# Designing an antibody Fv against a DUF2442 protein

The target is a DUF2442 domain-containing protein from a Gammaproteobacteria bacterium, possibly one domain of a larger chain.

Target sequence: MDETLIWRQCTDASERPMWCLLERIETSSITCTQGVYVIWHGGDEPETVRVGQAFFQPLAETLEALRGDEEVLAFRANGLFVTWAEVADAHKLDGVERYLGDRLEPLLGRRLAADPIEVNLPWGDE

The site centres on a loop carrying Phe55, Phe56, Gln57 and Pro58, followed by a helix bearing Glu61, Glu64 and Ala65. His91, Asp94 and Arg110 also face the binder, an antibody Fv.

Starting design: VH: QVQLVQSGAEVKKPGASVKVSCKASGYNFTYYSMHWVRQAPGQGLEWMGWISPLLGEANYTQMFQGRVTMTRDTSISTAYMEVSRLRSDDTAVYYCARNGSFNTNDPAMGVWGKGTTVTVSS VL: QSALTQPPSASGSPGQSVTISCTGTSSDVGYLFRVSWYQQHPGKAPKLMIYEDSERPSGVPDRFSGSKSGNTASLTVSGLQAEDEADYYCSSVTSDLKLVFGGGTKLTVL

A model of the two together, with the target as the first chain:
């Protein structure tokens, strides 16, 4: 494992951790500016919809745009969930996104040509 | 149909300020960062900084820190760039430019305004 | 001086290929990251030709190609046409996460 990420979660009414719903996050309160994100749907066989990064453009702005992305929203019938993690070294963003794409096989987007950088997955290690 | 329409040419004296507007249409204004780039006569392109319309936060190149203010009004989809304490070497064409796509991991400027000429002369 | 060095001029005959280089020049800037290329005709706004080192926006002909190796990026224009005569600028992200342009290259089609 080349990097360990802190995958952000929301809380329910009892302040217990839960995965965020894309439609309900308060994007303007997100303070980390660069990192990676994972969007998935909650159907009978959940699938990763999109993996990506925010670089230069703030992560909050990127996630706000994804809430209006019609390709992503096509999967909303069973709920769209999102998590994100800061990546402090911008030169690692492509490698981290590449690794996540290889492991999670998102339905949307393209695979990057960068060498993969191994990270922990949102749902647990290894 | 994505357009960036800039305000008209300005003639200013040294020491004054200028505020250039950039009205966006054809897309959701809060989805994309807005850059400002200038070009003095016969010279190359110079990046000044950028603003997040969602957050209202701007980041300036060090040369312009303290003299440039970038703002926006989301209700009319318009970005603004103001240069204070103008000098004759601030004479240039000033461009606004938007990122090419919200899903790109690249700050490349895919959509450009036509430019606003600012002339600073005594 | 610019942290990115481009030759001030380049030329080629119609139908030939020309390559324009863009080299990082300062230890304080670091190496090239997220290179893009812009074409500018006189009196016009710049137009994005290449982003993410080598990707072409929709509508840009495939005779424009970008590459990067080490601290040098290249724009290659193949099958030169008269309309390719313009100024070309590279850009990169600096180590402190700012954007910088190269000094520009005037491409002449002979």

Numbering is sequential along each chain. Binder residues are marked heavy or light, and all others belong to the target. Each step mutates the parent sequence, meaning the best design so far. However plausible, the structures and binding effects here are computed, not measured.

## 1. Heavy 32 and 52, light 52

Heavy Tyr32 to Asn, heavy Ser52 to Lys and light Glu52 to Leu are together predicted to impair binding. The pose shifts, and heavy positions 32 and 33 lose their hydrogen bonds to Glu61. Heavy Lys52 still touches Pro58, but uncharged light Leu52 cannot keep the salt bridge to Arg110. The parent sequence stays.

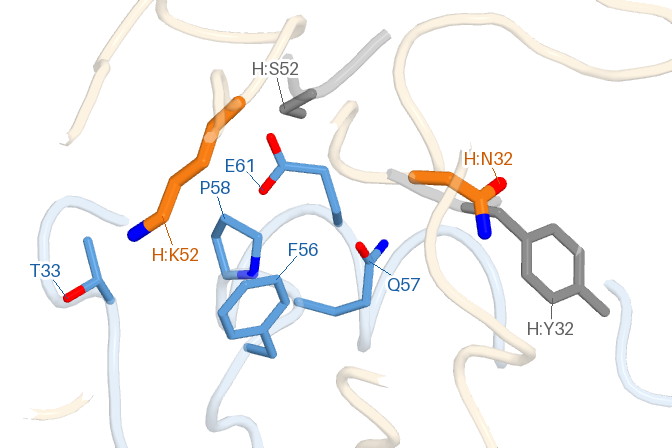
Heavy Ser52 to Lys and Tyr32 to Asn near Gln57, Pro58 and Glu61, with old side chains gray, new ones orange and target residues blue. In every panel, a dashed line is a polar contact in that particular model; a bond that most other predictions lack is treated as absent in the text.

## 2. Heavy 31, light 34

With heavy Tyr31 to His and light Arg34 to Lys, predicted affinity is lower. The smaller histidine ring keeps Ala65 but loses Glu64 and Gly68. Light Lys34 retains the Asp94 salt bridge without arginine's hydrogen bond to Gln53. Either loss could matter, and neither mutation is kept.

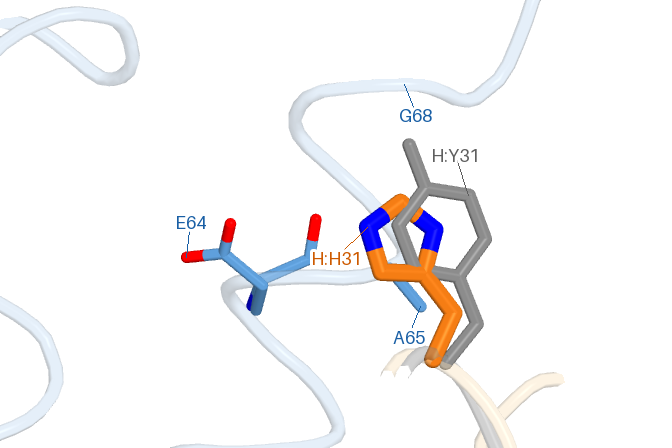
Heavy Tyr31 to His beside Glu64, Ala65 and Gly68.

## 3. Heavy 54 and 105, light 97

Heavy Leu54 to Tyr, heavy Asn105 to Gly and light Leu97 to Lys are predicted to improve binding. Heavy Tyr54 keeps leucine's packing against Ala60, Glu61 and Glu64 and adds a hydrogen bond to Thr27. Light Lys97 still lies against Phe55, now hydrogen bonding to its backbone and to Gln34. Both appear to add polar contacts without sacrificing packing.

Heavy Gly105 gives up a hydrogen bond to Glu97, but may let its loop settle, as heavy residues 102 and 103 gain backbone bonds to Thr62 and Tyr37. All three mutations enter the parent sequence.

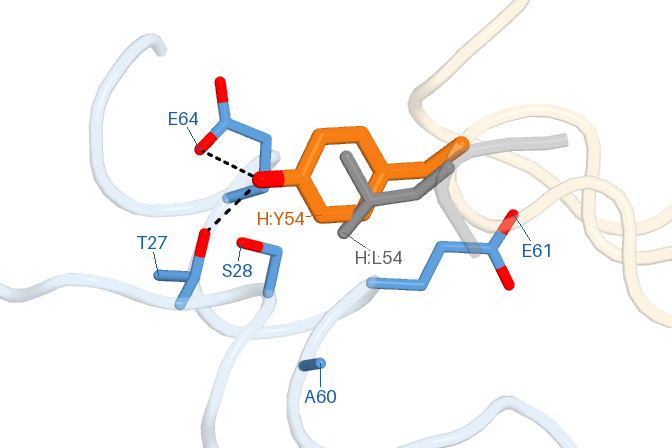
Heavy Leu54 to Tyr with Thr27, Ala60, Glu61 and Glu64.

## 4. Light 33, 34 and 93

Light Phe33 to Ser, Arg34 to His and Val93 to Leu are expected to hurt. Serine loses the ring's contacts with Phe55, Ala90 and His91, while the shorter, mostly neutral histidine forms no salt bridge to Asp94. Light Leu93 touches both target phenylalanines as valine did, so the other two mutations are likelier causes. The set is dropped.

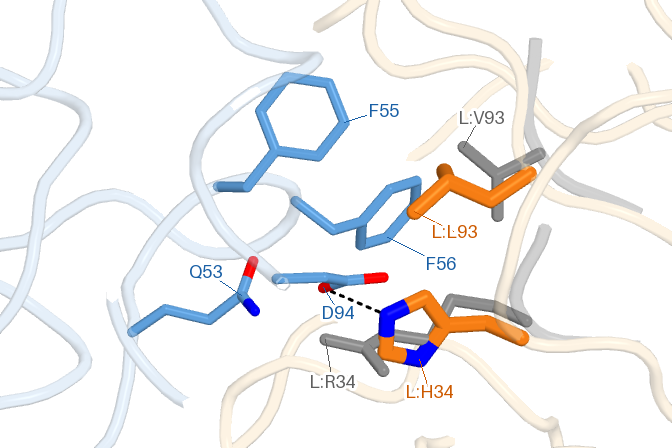
Light Arg34 to His and Val93 to Leu near Phe55, Phe56 and Asp94, with the old binder overlaid on the new pose.

## 5. Heavy 30, 31 and 33

Heavy Thr30 to Ile, Tyr31 to Asp and Ser33 to Asp are predicted to diminish binding sharply. Heavy position 30 had little contact to lose, but heavy Asp31 abandons Gln57, Ala65 and Gly68. Heavy Asp33 bonds to Gln57 yet places a negative charge near Glu61, serine's former partner, probably repelling it. None is retained.

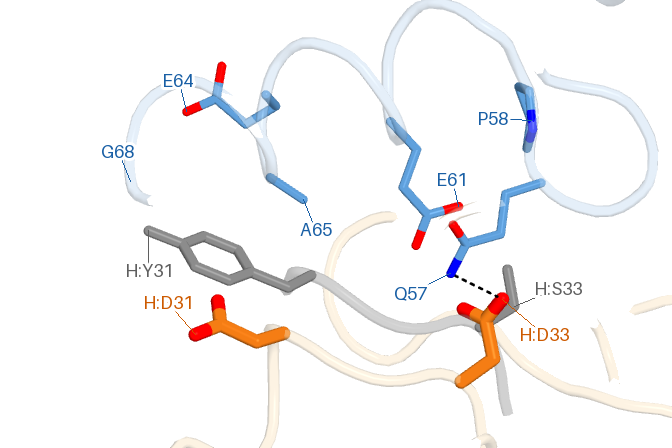
Heavy Tyr31 to Asp and Ser33 to Asp facing Gln57, Glu61 and Ala65.

## 6. Heavy 52, 54 and 99

Predicted affinity is much lower after heavy Ser52 to Thr, Tyr54 to His and Asn99 to Asp. Threonine keeps the Glu61 bond but leaves Pro58, and histidine bonds to Thr27 but covers less of the helix. Heavy Asp99, lacking asparagine's amide donor, loses Gln57. Backbone bonds from heavy residues 31 and 33 to Gln57 also disappear, suggesting a disturbed polar network despite new bonds nearby. The parent sequence is unchanged.

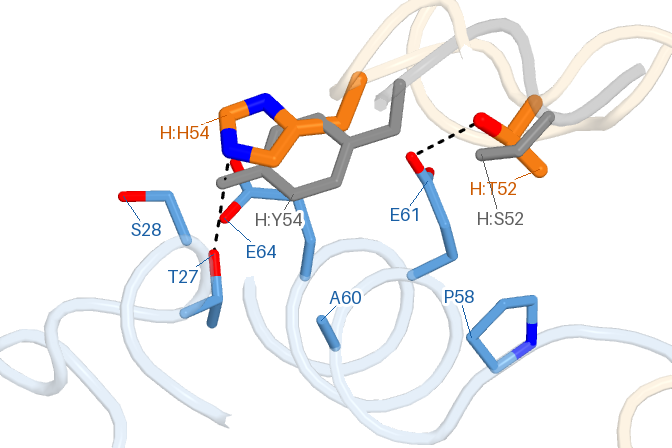
Heavy Tyr54 to His and Ser52 to Thr near Thr27, Pro58, Glu61 and Glu64.

## 7. Heavy 31 and 55, light 98

Heavy Tyr31 to Ile, heavy Leu55 to Val and light Lys98 to Glu are expected to hurt considerably. Isoleucine touches Glu64 and Ala65 but loses the backbone bond to Gln57. Valine seems too short to reach Pro58 and Ala60 as leucine did. Light position 98 has little contact either way. All three are discarded.

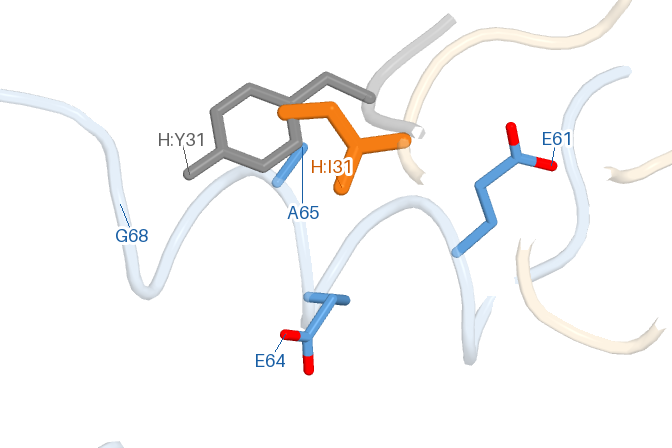
Heavy Tyr31 to Ile alongside Glu64, Ala65 and Gly68.

## 8. Heavy 54 and 103

Heavy Tyr54 to Leu with heavy Asn103 to Leu is predicted to impair binding. The reversion removes the Thr27 bond. Heavy Leu103 keeps Arg50 and adds Leu66, but loses the backbone bond to Tyr37. This supports tyrosine at heavy 54 without isolating its effect, and the parent sequence stands.

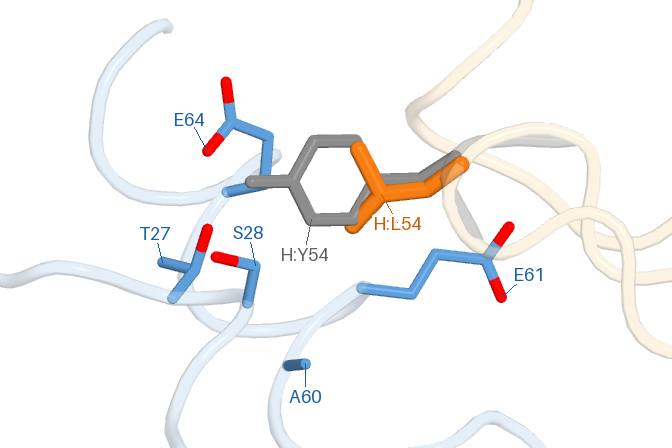
Heavy Tyr54 to Leu near Thr27, Ala60, Glu61 and Glu64.

## 9. Heavy 33, light 52

For heavy Ser33 to Glu and light Glu52 to Ile, predicted affinity is far lower. Heavy Glu33 rests against Phe56 and Gln57 without serine's hydrogen bonds to Gln57 and Glu61, again suggesting that an acid fits poorly here. Light Ile52 forfeits the Arg110 salt bridge. Neither carries forward.

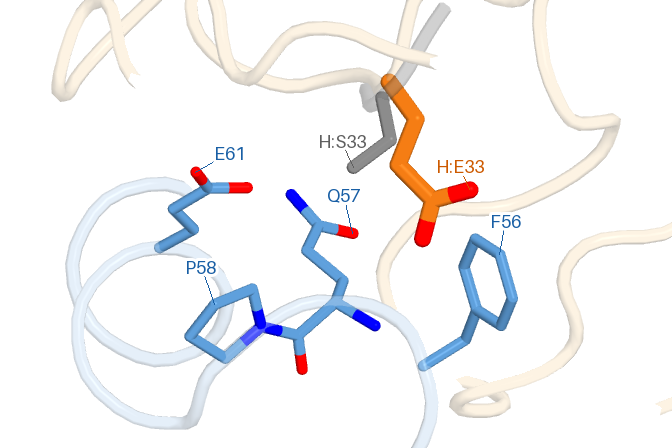
Heavy Ser33 to Glu among Phe56, Gln57, Pro58 and Glu61.

## 10. Heavy 52 and 102, light 99

Heavy Ser52 to Ile, heavy Phe102 to Gly and light Leu99 to Ile are predicted to impair binding severely. Glycine loses the ring's packing against Ala65, Leu66 and Asp69, plus the backbone bond to Thr62. Heavy Ile52 has no hydroxyl for Glu61, while light Ile99 still meets Phe56. The heavy mutations look more costly, and the whole set is rejected.

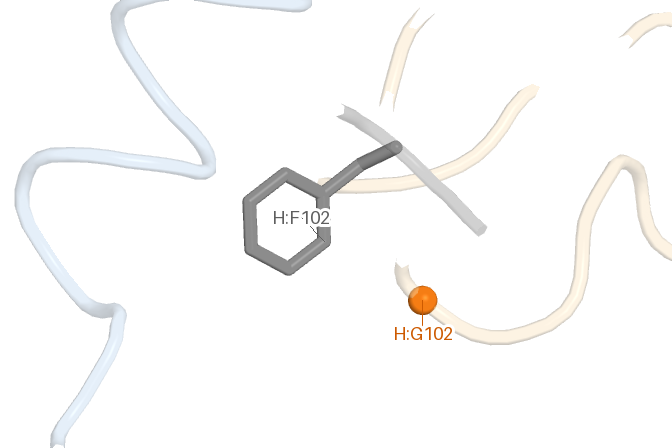
Heavy Phe102 to Gly, with the old binder overlaid on the new pose and no target residue close enough to draw.

## 11. Heavy 31, light 31 and 99

Heavy Tyr31 to Met, light Tyr31 to Phe and light Leu99 to Ile are predicted to diminish binding. Methionine keeps Gln57 and Ala65 but loses Gly68, and the light mutations preserve contact with His91 and Phe56. A few contacts slip elsewhere, but these modest changes do not clearly explain the result. The parent sequence remains.

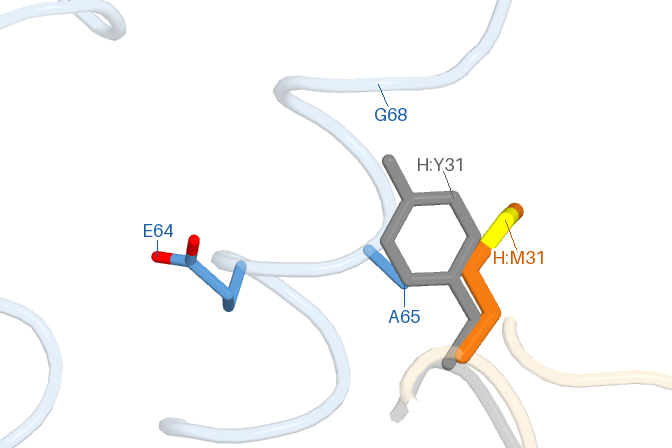
Heavy Tyr31 to Met next to Glu64, Ala65 and Gly68.

## 12. Heavy 102, light 34

Heavy Phe102 to Tyr and light Arg34 to Lys are predicted to boost binding. Tyrosine preserves the ring's contacts, and its hydroxyl can donate the new hydrogen bond to Asp69. Light Lys34 keeps Phe55 and Asp94 but loses Gln53, as in step 2. The tyrosine is the likelier source of the gain, though it is never tested alone. Both join the parent sequence.

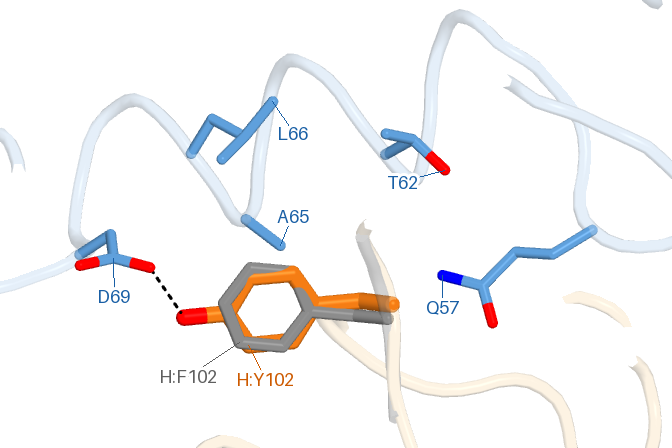
Heavy Phe102 to Tyr with Thr62, Ala65, Leu66 and Asp69.

## 13. Heavy 50, 53 and 104

Heavy Trp50 to Ile, Pro53 to Lys and Thr104 to Leu are expected to hurt badly. Isoleucine touches Phe56 but cannot span to Pro58 as tryptophan did. Two previously marginal positions gain contacts: lysine pairs with Glu64, and leucine meets Gln57 and Ala65. However, the pose shifts and heavy residues 31 and 33 lose their backbone bonds, which may outweigh those gains. None is adopted.

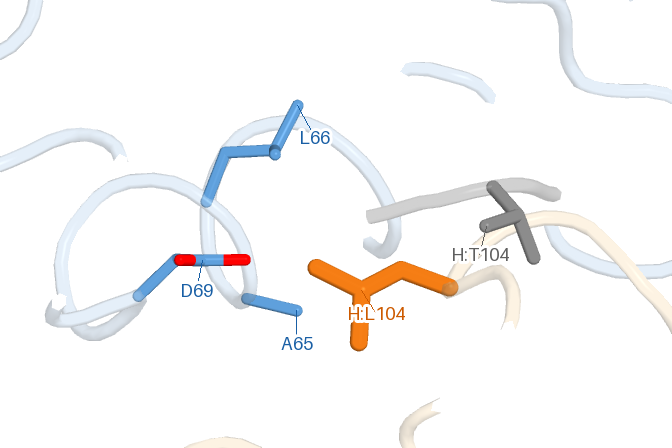
Heavy Thr104 to Leu near Ala65, Leu66 and Asp69, with the old binder overlaid on the new pose.

## 14. Heavy 32, 33 and 105

Heavy Tyr32 to Arg, Ser33 to Arg and Gly105 to Asp leave predicted affinity much lower. Heavy Arg32 finds no lasting partner. Heavy Arg33 forms a salt bridge with Glu61, and heavy Asp105 bonds to the backbone from Phe55 to Gln57. Yet the pose moves, separating heavy Tyr31 from Gln57 and Ala65, and heavy Trp47 from Phe56. Larger side chains at heavy 33 and 105 may crowd the interface. The parent sequence is kept.

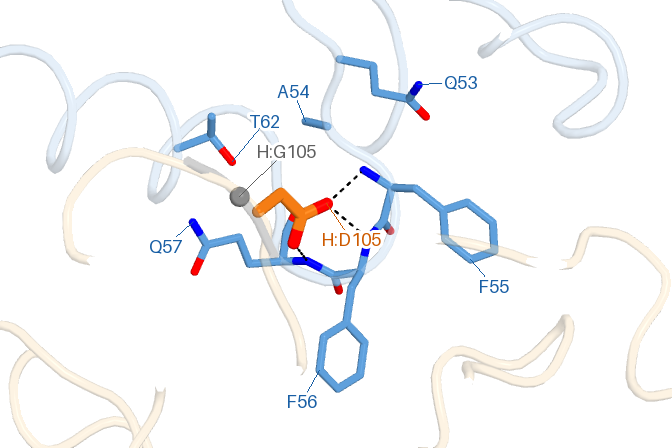
Heavy Gly105 to Asp beside Phe55, Phe56 and Gln57, with the old binder overlaid on the new pose.

## What this target wants

The best design comes from step 12 and carries heavy Tyr54, Tyr102 and Gly105 with light Lys34 and Lys97. Its predicted affinity is far higher than the starting design's, and its interface is modelled with confidence.

Final design: VH: QVQLVQSGAEVKKPGASVKVSCKASGYNFTYYSMHWVRQAPGQGLEWMGWISPYLGEANYTQMFQGRVTMTRDTSISTAYMEVSRLRSDDTAVYYCARNGSYNTGDPAMGVWGKGTTVTVSS VL: QSALTQPPSASGSPGQSVTISCTGTSSDVGYLFKVSWYQQHPGKAPKLMIYEDSERPSGVPDRFSGSKSGNTASLTVSGLQAEDEADYYCSSVTSDKKLVFGGGTKLTVL

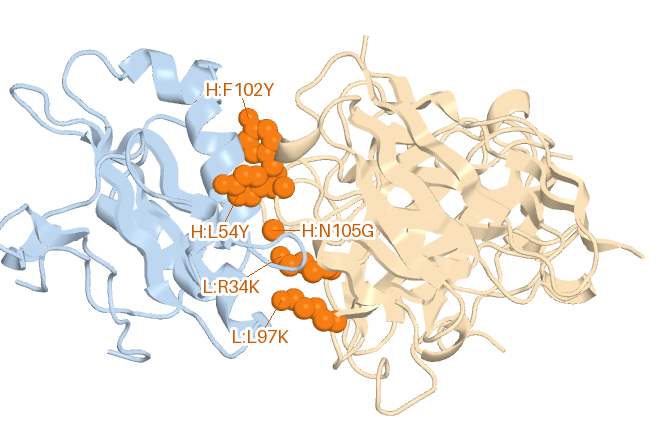
The final complex, with the target pale blue, the binder pale orange and mutated side chains as orange spheres.

Because the mutations come in groups, individual preferences are inferences. The predictions favor a largely hydrophobic cradle for Phe55 and Phe56, including heavy Trp47 and Trp50 and light Phe33, Val93 and Leu99. Along the helix they favor tyrosines at heavy 31, 54 and 102, the latter two adding hydrogen bonds to Thr27 and Asp69, with heavy Leu55 covering Pro58 and Ala60.

Around Gln57 and Glu61 they favor small, neutral, polar residues: heavy Ser33, Ser52 and Asn99. Heavy 105 appears best kept small. Light 34 suits a long cation for Asp94, and light 97 a lysine reaching Gln34.

The predictions disfavor charge or bulk at heavy 33, removing the aromatic rings that pack against the target, and gaining new contacts at the cost of the established pose.